# Fitting a minibinder to a Vibrio dihydrofolate reductase

A phenylalanine on a surface helix is the landmark of this site on dihydrofolate reductase from the Vibrio harveyi group. Beside it lie a strand bearing a tyrosine and a proline-containing loop, and our 89-residue minibinder starts out spanning all three. Nothing here is measured: every structure and every effect on binding is a computed prediction.

Target sequence: MIRLVVALTEDHVIAKNGELPFHLSDDLKHFKALTKGRTVVMGRKTYDSIGQPLPDRKNVIMMRYPHAIENAYVVDGTKQLFGFFGNDFDVIGGSEIYRLFLEMGVIDELIVTHIHDTVKEGVLTRMPADFLDGFIKKETLFAQDKDENNDASFTVVRYVRSEKE

Starting binder: MSRPERVLARLEKYFLPEEIHVVMKIADVYMKYKSILSEEELKELLKERGRGLYPGVDSDKVVDRLFSIPKEEMKELMREVYELLEENQ

## 1. Val7 to Ile, Glu12 to Asn, Val81 to Asn

Binder Val7 grazes the landmark, target Phe84, while Val81 rests against it and Glu12 hydrogen-bonds to target Tyr73. Predicted affinity following these edits turns out far lower than for the starting design, which we keep. The mutant has no reliable pose. A polar Asn beside Phe84, or a side chain too short to reach Tyr73, could be responsible, but the edits cannot be separated.

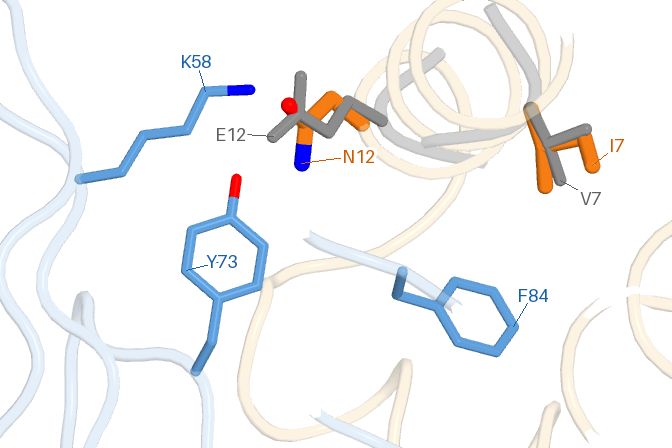
Glu12 to Asn and Val7 to Ile, overlaid on the earlier pose near target Lys58, Tyr73 and Phe84, with old side chains gray, new ones orange and target residues blue. Dashes in these pictures mark polar contacts in a single prediction; the text counts only contacts that most of the models share.

## 2. Glu18 to Pro

Binder Glu18, in helix 2, lies against target Glu70, hydrogen-bonds to the Asn71 backbone and pairs its own backbone with Ala72. The edit is predicted to be unfavorable for binding and is dropped. Pro18 touches only target Ala68. Proline has no amide hydrogen to donate, which probably explains the lost backbone pairing.

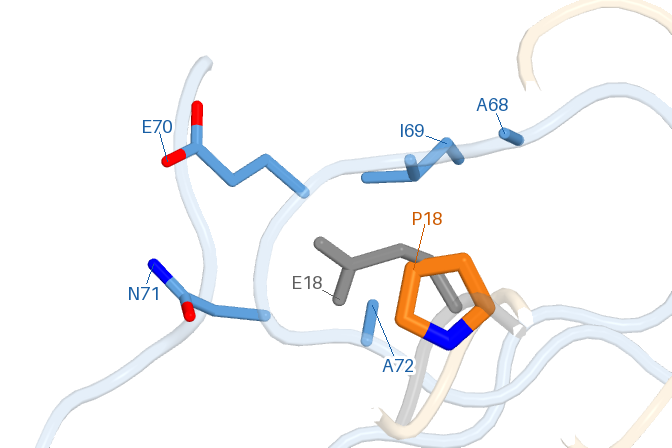
Glu18 to Pro beside target Ala68 through Ala72.

## 3. Tyr54 to Trp, Val57 to Ala, Leu84 to Tyr

Binder Tyr54 covers target Pro66, His67, Ala68 and Val74. Val57 brushes Ala68, and the binder's Leu84 meets the target's Phe84. In the model, the combination appears highly detrimental to binding, so we discard it. No dependable pose emerges. Two larger aromatic side chains may crowd the interface, though no single edit can be blamed.

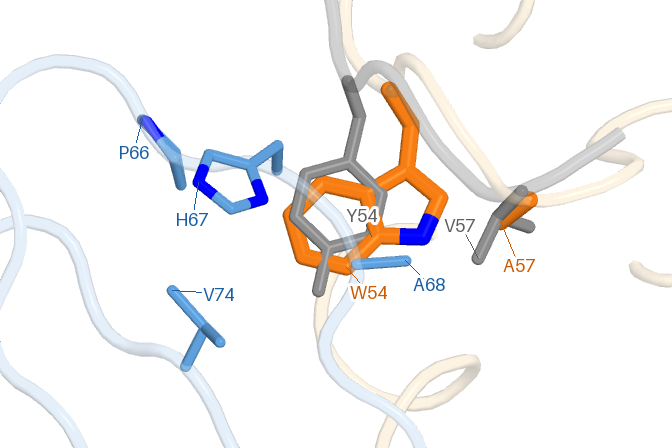
Tyr54 to Trp and Val57 to Ala near target Pro66, His67, Ala68 and Val74.

## 4. Gly56 to Asn

Binder Gly56 sits in a loop, just within reach of target Ala68. As a result of the edit, much predicted affinity is lost, and Gly stays. Asn56 does contact Ala68, but binder Pro55 loses its backbone hydrogen bond to that residue and Tyr54 leaves target Val74. The loop may need glycine's small size or conformational freedom.

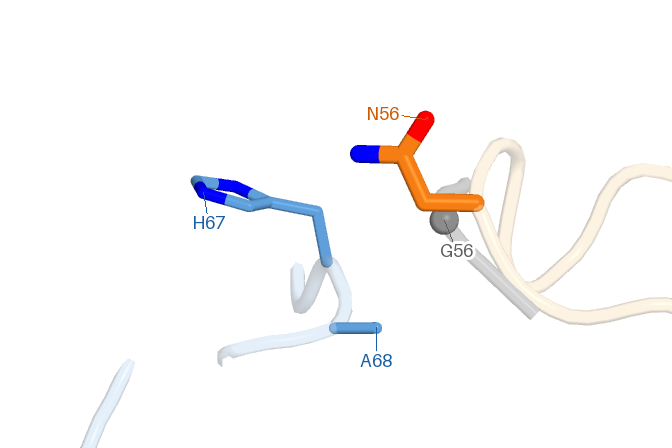
Gly56 to Asn beside target His67 and Ala68.

## 5. Glu12 to Gln

Binder Glu12, in helix 1, hydrogen-bonds to target Tyr73. Once Gln is introduced, the modelled interaction weakens, and the starting design remains the best so far. Gln12 keeps the bond, so the contacts alone do not explain the loss. A charged carboxylate may be the better partner for the tyrosine hydroxyl.

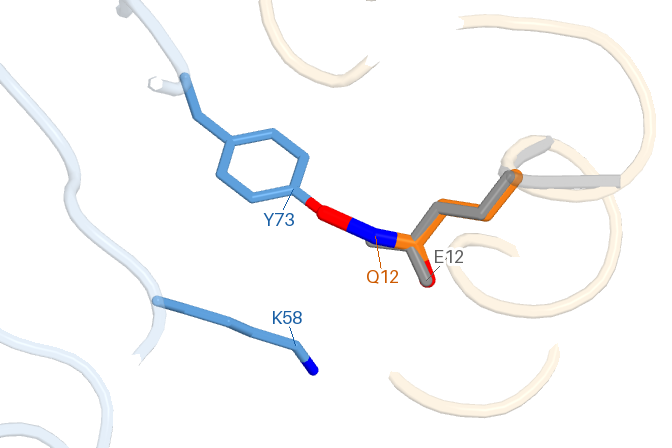
Glu12 to Gln near target Lys58 and Tyr73.

## 6. His21 to Tyr

Binder His21, in helix 2, touches target Pro66 and Asp76 and hydrogen-bonds to Gln80 and the Val74 backbone. Predicted affinity following the edit turns out higher, making this the best design so far. Tyr21 gives up both bonds but lies against Pro66, Asp76 and Gln80 and forms a new hydrogen bond to Asp76. The larger ring probably fills this spot better while bringing a hydroxyl to the carboxylate.

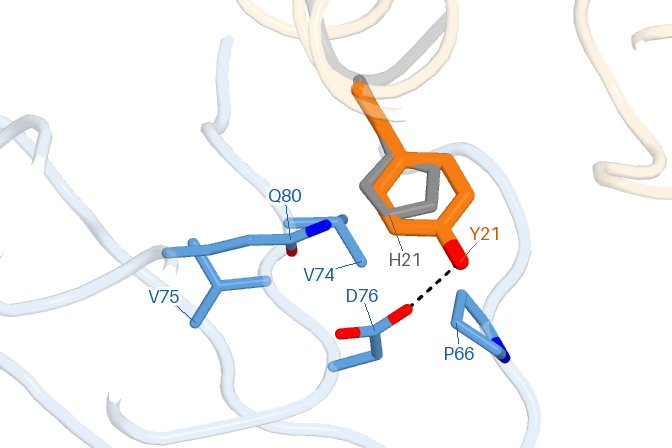
His21 to Tyr among target Pro66, Val74, Val75, Asp76 and Gln80.

## 7. Leu8 to Tyr

Binder Leu8, in helix 1, nestles against target Tyr73 and Phe85. The edit is computed to be strongly unfavorable for binding and is not kept. Tyr8 reaches target Lys58, Phe84 and Phe85 but loses Tyr73. The rigid ring seems a poor fit where a branched aliphatic side chain bridges the two aromatics.

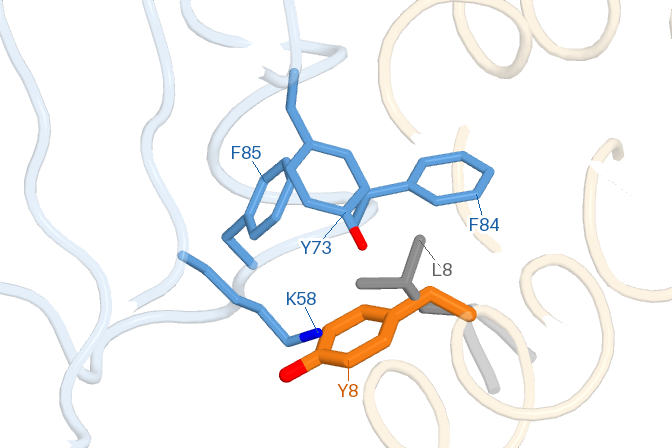
Leu8 to Tyr among target Lys58, Tyr73, Phe84 and Phe85.

## 8. Glu12 to Trp, Asn88 to Ser

Binder Glu12 bonds to target Tyr73, while Asn88, near the C-terminus, touches target Phe82 and Gly83. The pair appears detrimental to predicted binding, and we set it aside. Trp12 hardly reaches Tyr73. Ser88 contacts target Lys79 and bonds to its backbone, while binder Glu86 loses a salt bridge to that lysine. Either lost polar contact could contribute.

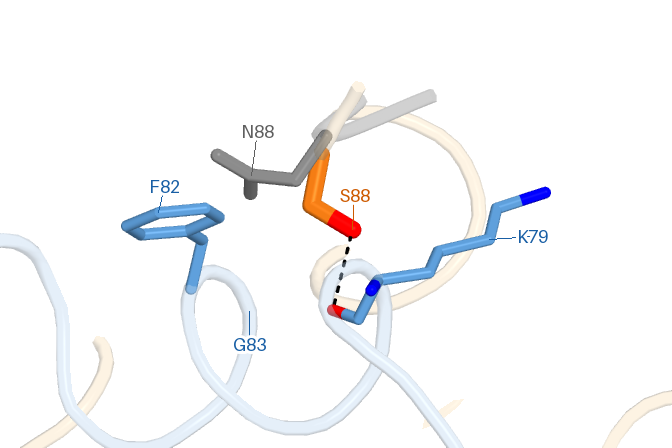
Asn88 to Ser near target Lys79, Phe82 and Gly83.

## 9. Arg10 to Leu, Met31 to Glu, Gly50 to Ala

These binder residues lie in helices 1, 2 and 3, and none has a lasting contact with the target. As a result of the edits, predicted affinity is gained, and all three carry forward. The new side chains make no steady contact either, so the interface offers no explanation. They may stabilize the binder's fold, since Ala suits a helix better than Gly, but credit belongs to the set.

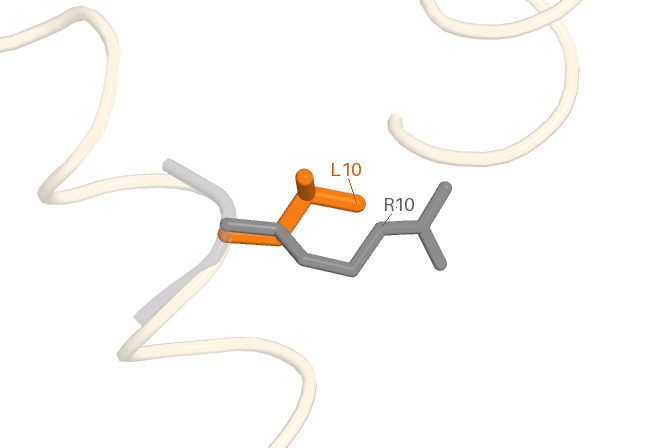
Arg10 to Leu, with no target residue close enough to draw.

## 10. Glu18 to Tyr, Ser35 to Asp, Asn88 to His

Binder Glu18 engages target Glu70, Asn71 and Ala72, Ser35 has no steady partner, and Asn88 touches target Phe82 and Gly83. Once these edits are introduced, the modelled interaction weakens, so none is retained. Tyr18 spreads over target Ala68, Ile69 and Glu70 and keeps the Ala72 pairing, but not the Asn71 bond. His88 adds target Lys79, Asp35 stays clear, and binder Leu8 slips off target Lys58. The added packing may not repay the lost contacts.

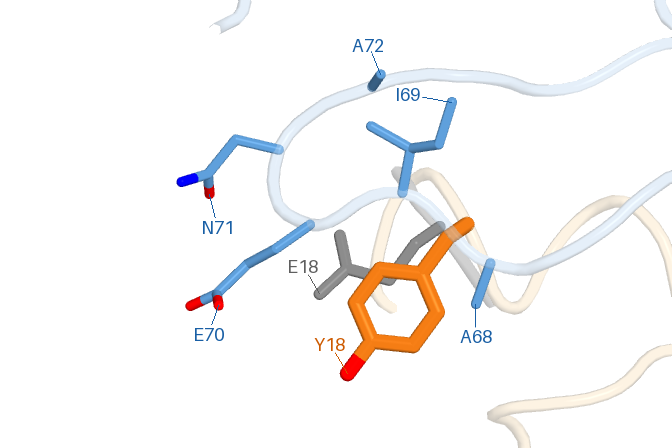
Glu18 to Tyr beside target Ala68 through Ala72.

## 11. Met24 to Lys, Leu53 to Glu, Gly56 to Pro

Binder Met24 lies against target Gln80 and Phe84, while Leu53 and Gly56 skim target Pro66 and Ala68, respectively. Predicted affinity following these edits turns out far lower, and the mutant is dropped. Lys24 keeps Phe84 and bonds to Gln80 and the target's Val74 backbone, Glu53 loses touch, and Pro56 meets Ala68. Despite some new contacts, binder Glu18 loses its Ala72 pairing and Tyr21 its Asp76 bond. Burying a charge or stiffening the loop could each be costly.

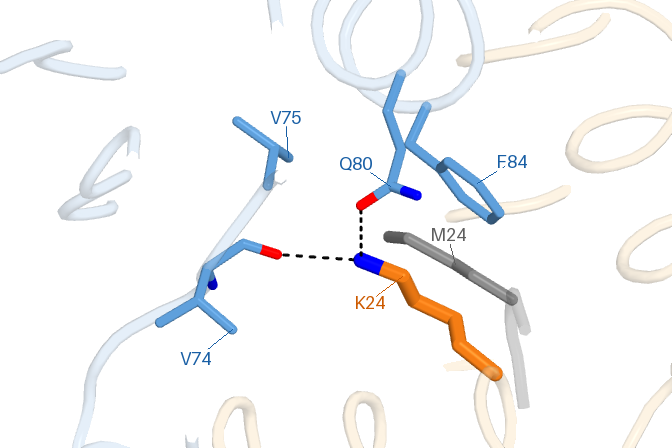
Met24 to Lys among target Val74, Val75, Gln80 and Phe84.

## 12. Leu8 to Gln

In the best design so far, binder Leu8 contacts target Lys58, Tyr73 and Phe85. The edit is predicted to be unfavorable for binding, so Leu stays. Gln8 keeps Lys58 and Phe85 and gains a hydrogen bond to the lysine, but, like Tyr8, it loses Tyr73. Nonpolar packing against that ring seems worth more than the new bond.

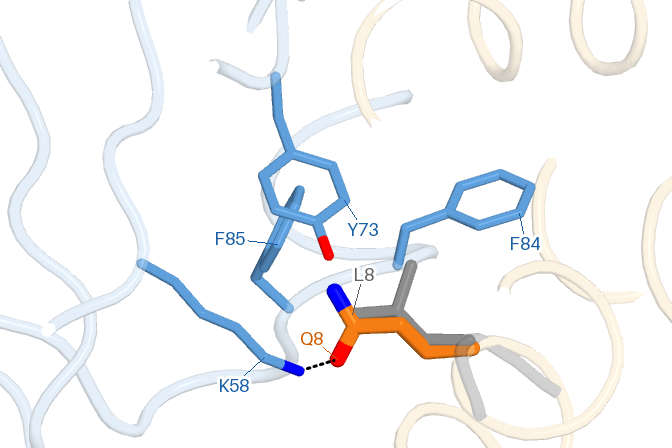
Leu8 to Gln among target Lys58, Tyr73, Phe84 and Phe85.

## 13. Glu18 to Tyr

This edit now comes alone, replacing the binder glutamate that touches target Glu70 and bonds to the Asn71 and Ala72 backbones. It appears detrimental to modelled binding and is not adopted here. Tyr18 again covers Ala68, Ile69 and Glu70 and holds the Ala72 pairing. In this setting, the ring apparently does not compensate for the missing Asn71 bond.

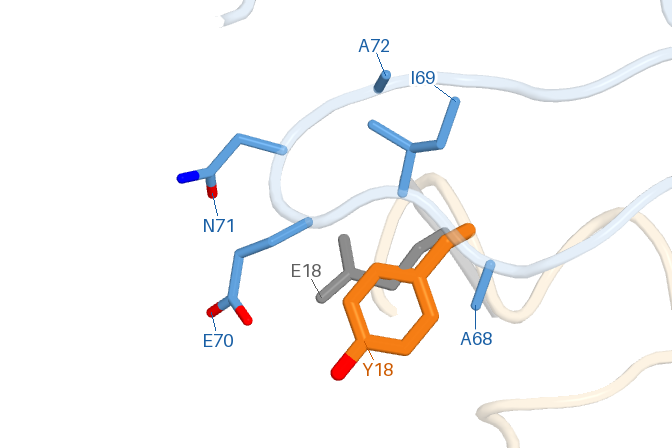
Glu18 to Tyr, made alone, beside target Ala68 through Ala72.

## 14. Leu85 to Arg

Binder Leu85, in helix 5, sits against target Lys79, Gln80 and Phe84. As a result of the edit, a great deal of predicted affinity is lost, and we keep Leu. Arg85 retains only Phe84, and binder Met24 parts from Gln80. A long cationic side chain near Lys79 probably disrupts the snug packing on this helix.

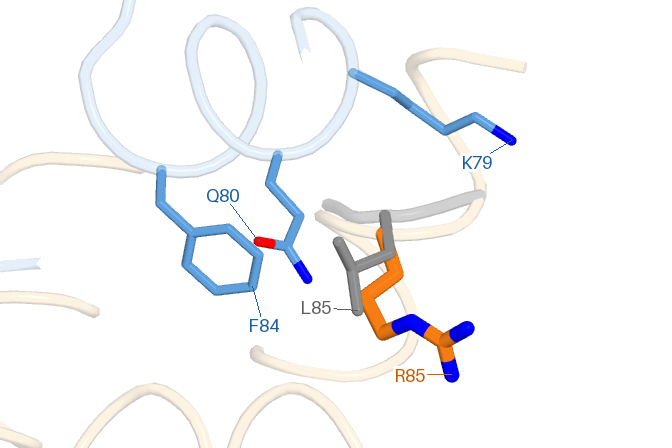
Leu85 to Arg near target Lys79, Gln80 and Phe84.

## 15. Glu18 to Tyr, Tyr54 to Leu

Both binder residues face the same target loop, Glu18 at Glu70 through Ala72, and Tyr54 at Pro66 through Ala68 plus nearby Val74. Once both edits are introduced, the predicted interaction strengthens, and we keep the pair. Tyr18 contacts Ala68 and Glu70 and preserves the Ala72 pairing. Leu54 touches only Pro66 and His67, and binder Tyr21 picks up Val74. Binder Pro55 loses its Ala68 bond, while Leu8 and Leu85 leave target Lys58 and Lys79, respectively.

Since Tyr18 alone lowers predicted affinity, Leu54 makes the difference, perhaps by leaving room for the new ring at Ala68. Leu54 is never tested by itself, so whether it needs Tyr18 is unknown.

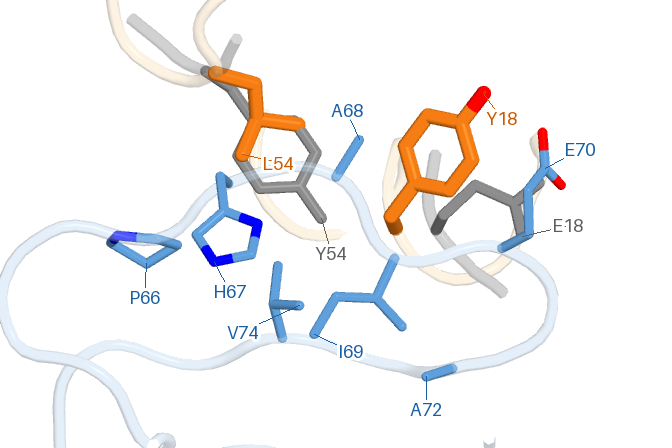
Glu18 to Tyr and Tyr54 to Leu near target Pro66 through Glu70, Ala72 and Val74.

## What this target wants

Mutant 15 is the best overall, with a confidently modelled interface and far better predicted binding than the start. It carries Leu10, Tyr18, Tyr21, Glu31, Ala50 and Leu54.

Final binder: MSRPERVLALLEKYFLPYEIYVVMKIADVYEKYKSILSEEELKELLKERARGLLPGVDSDKVVDRLFSIPKEEMKELMREVYELLEENQ

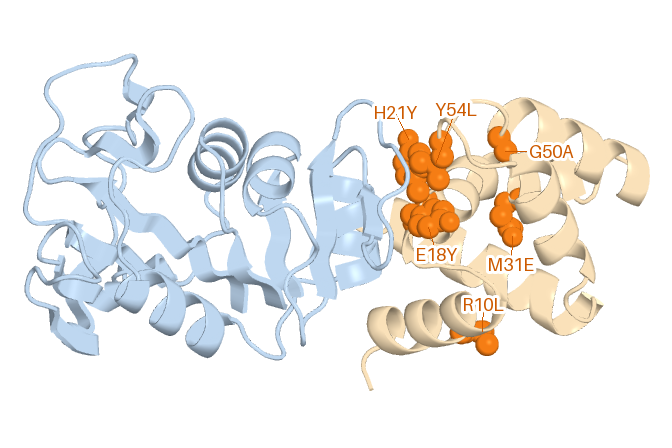
The final complex, target pale blue and binder pale orange, with side chains that differ from the start as orange spheres.

The predictions favor a nonpolar collar around target Phe84, made from binder Pro4, Leu11, Met24, Val81, Leu84 and Leu85. At target Tyr73 they favor packing from Leu8, Pro17 and Ile20, plus a hydrogen bond from Glu12. Target Asp76 takes a hydrogen bond from Tyr21 and a salt bridge from Lys25. Along the target loop, the preferred arrangement is a backbone bond from binder position 18 to Ala72, with Tyr there only alongside the smaller Leu54, and Gly at 56.

They disfavor charge in the collar, most clearly Arg85, as well as Tyr or Gln at 8, Gln at 12, Pro at 18 and Asn at 56. A new hydrogen bond or contact is no guarantee of predicted gain when it displaces an existing one.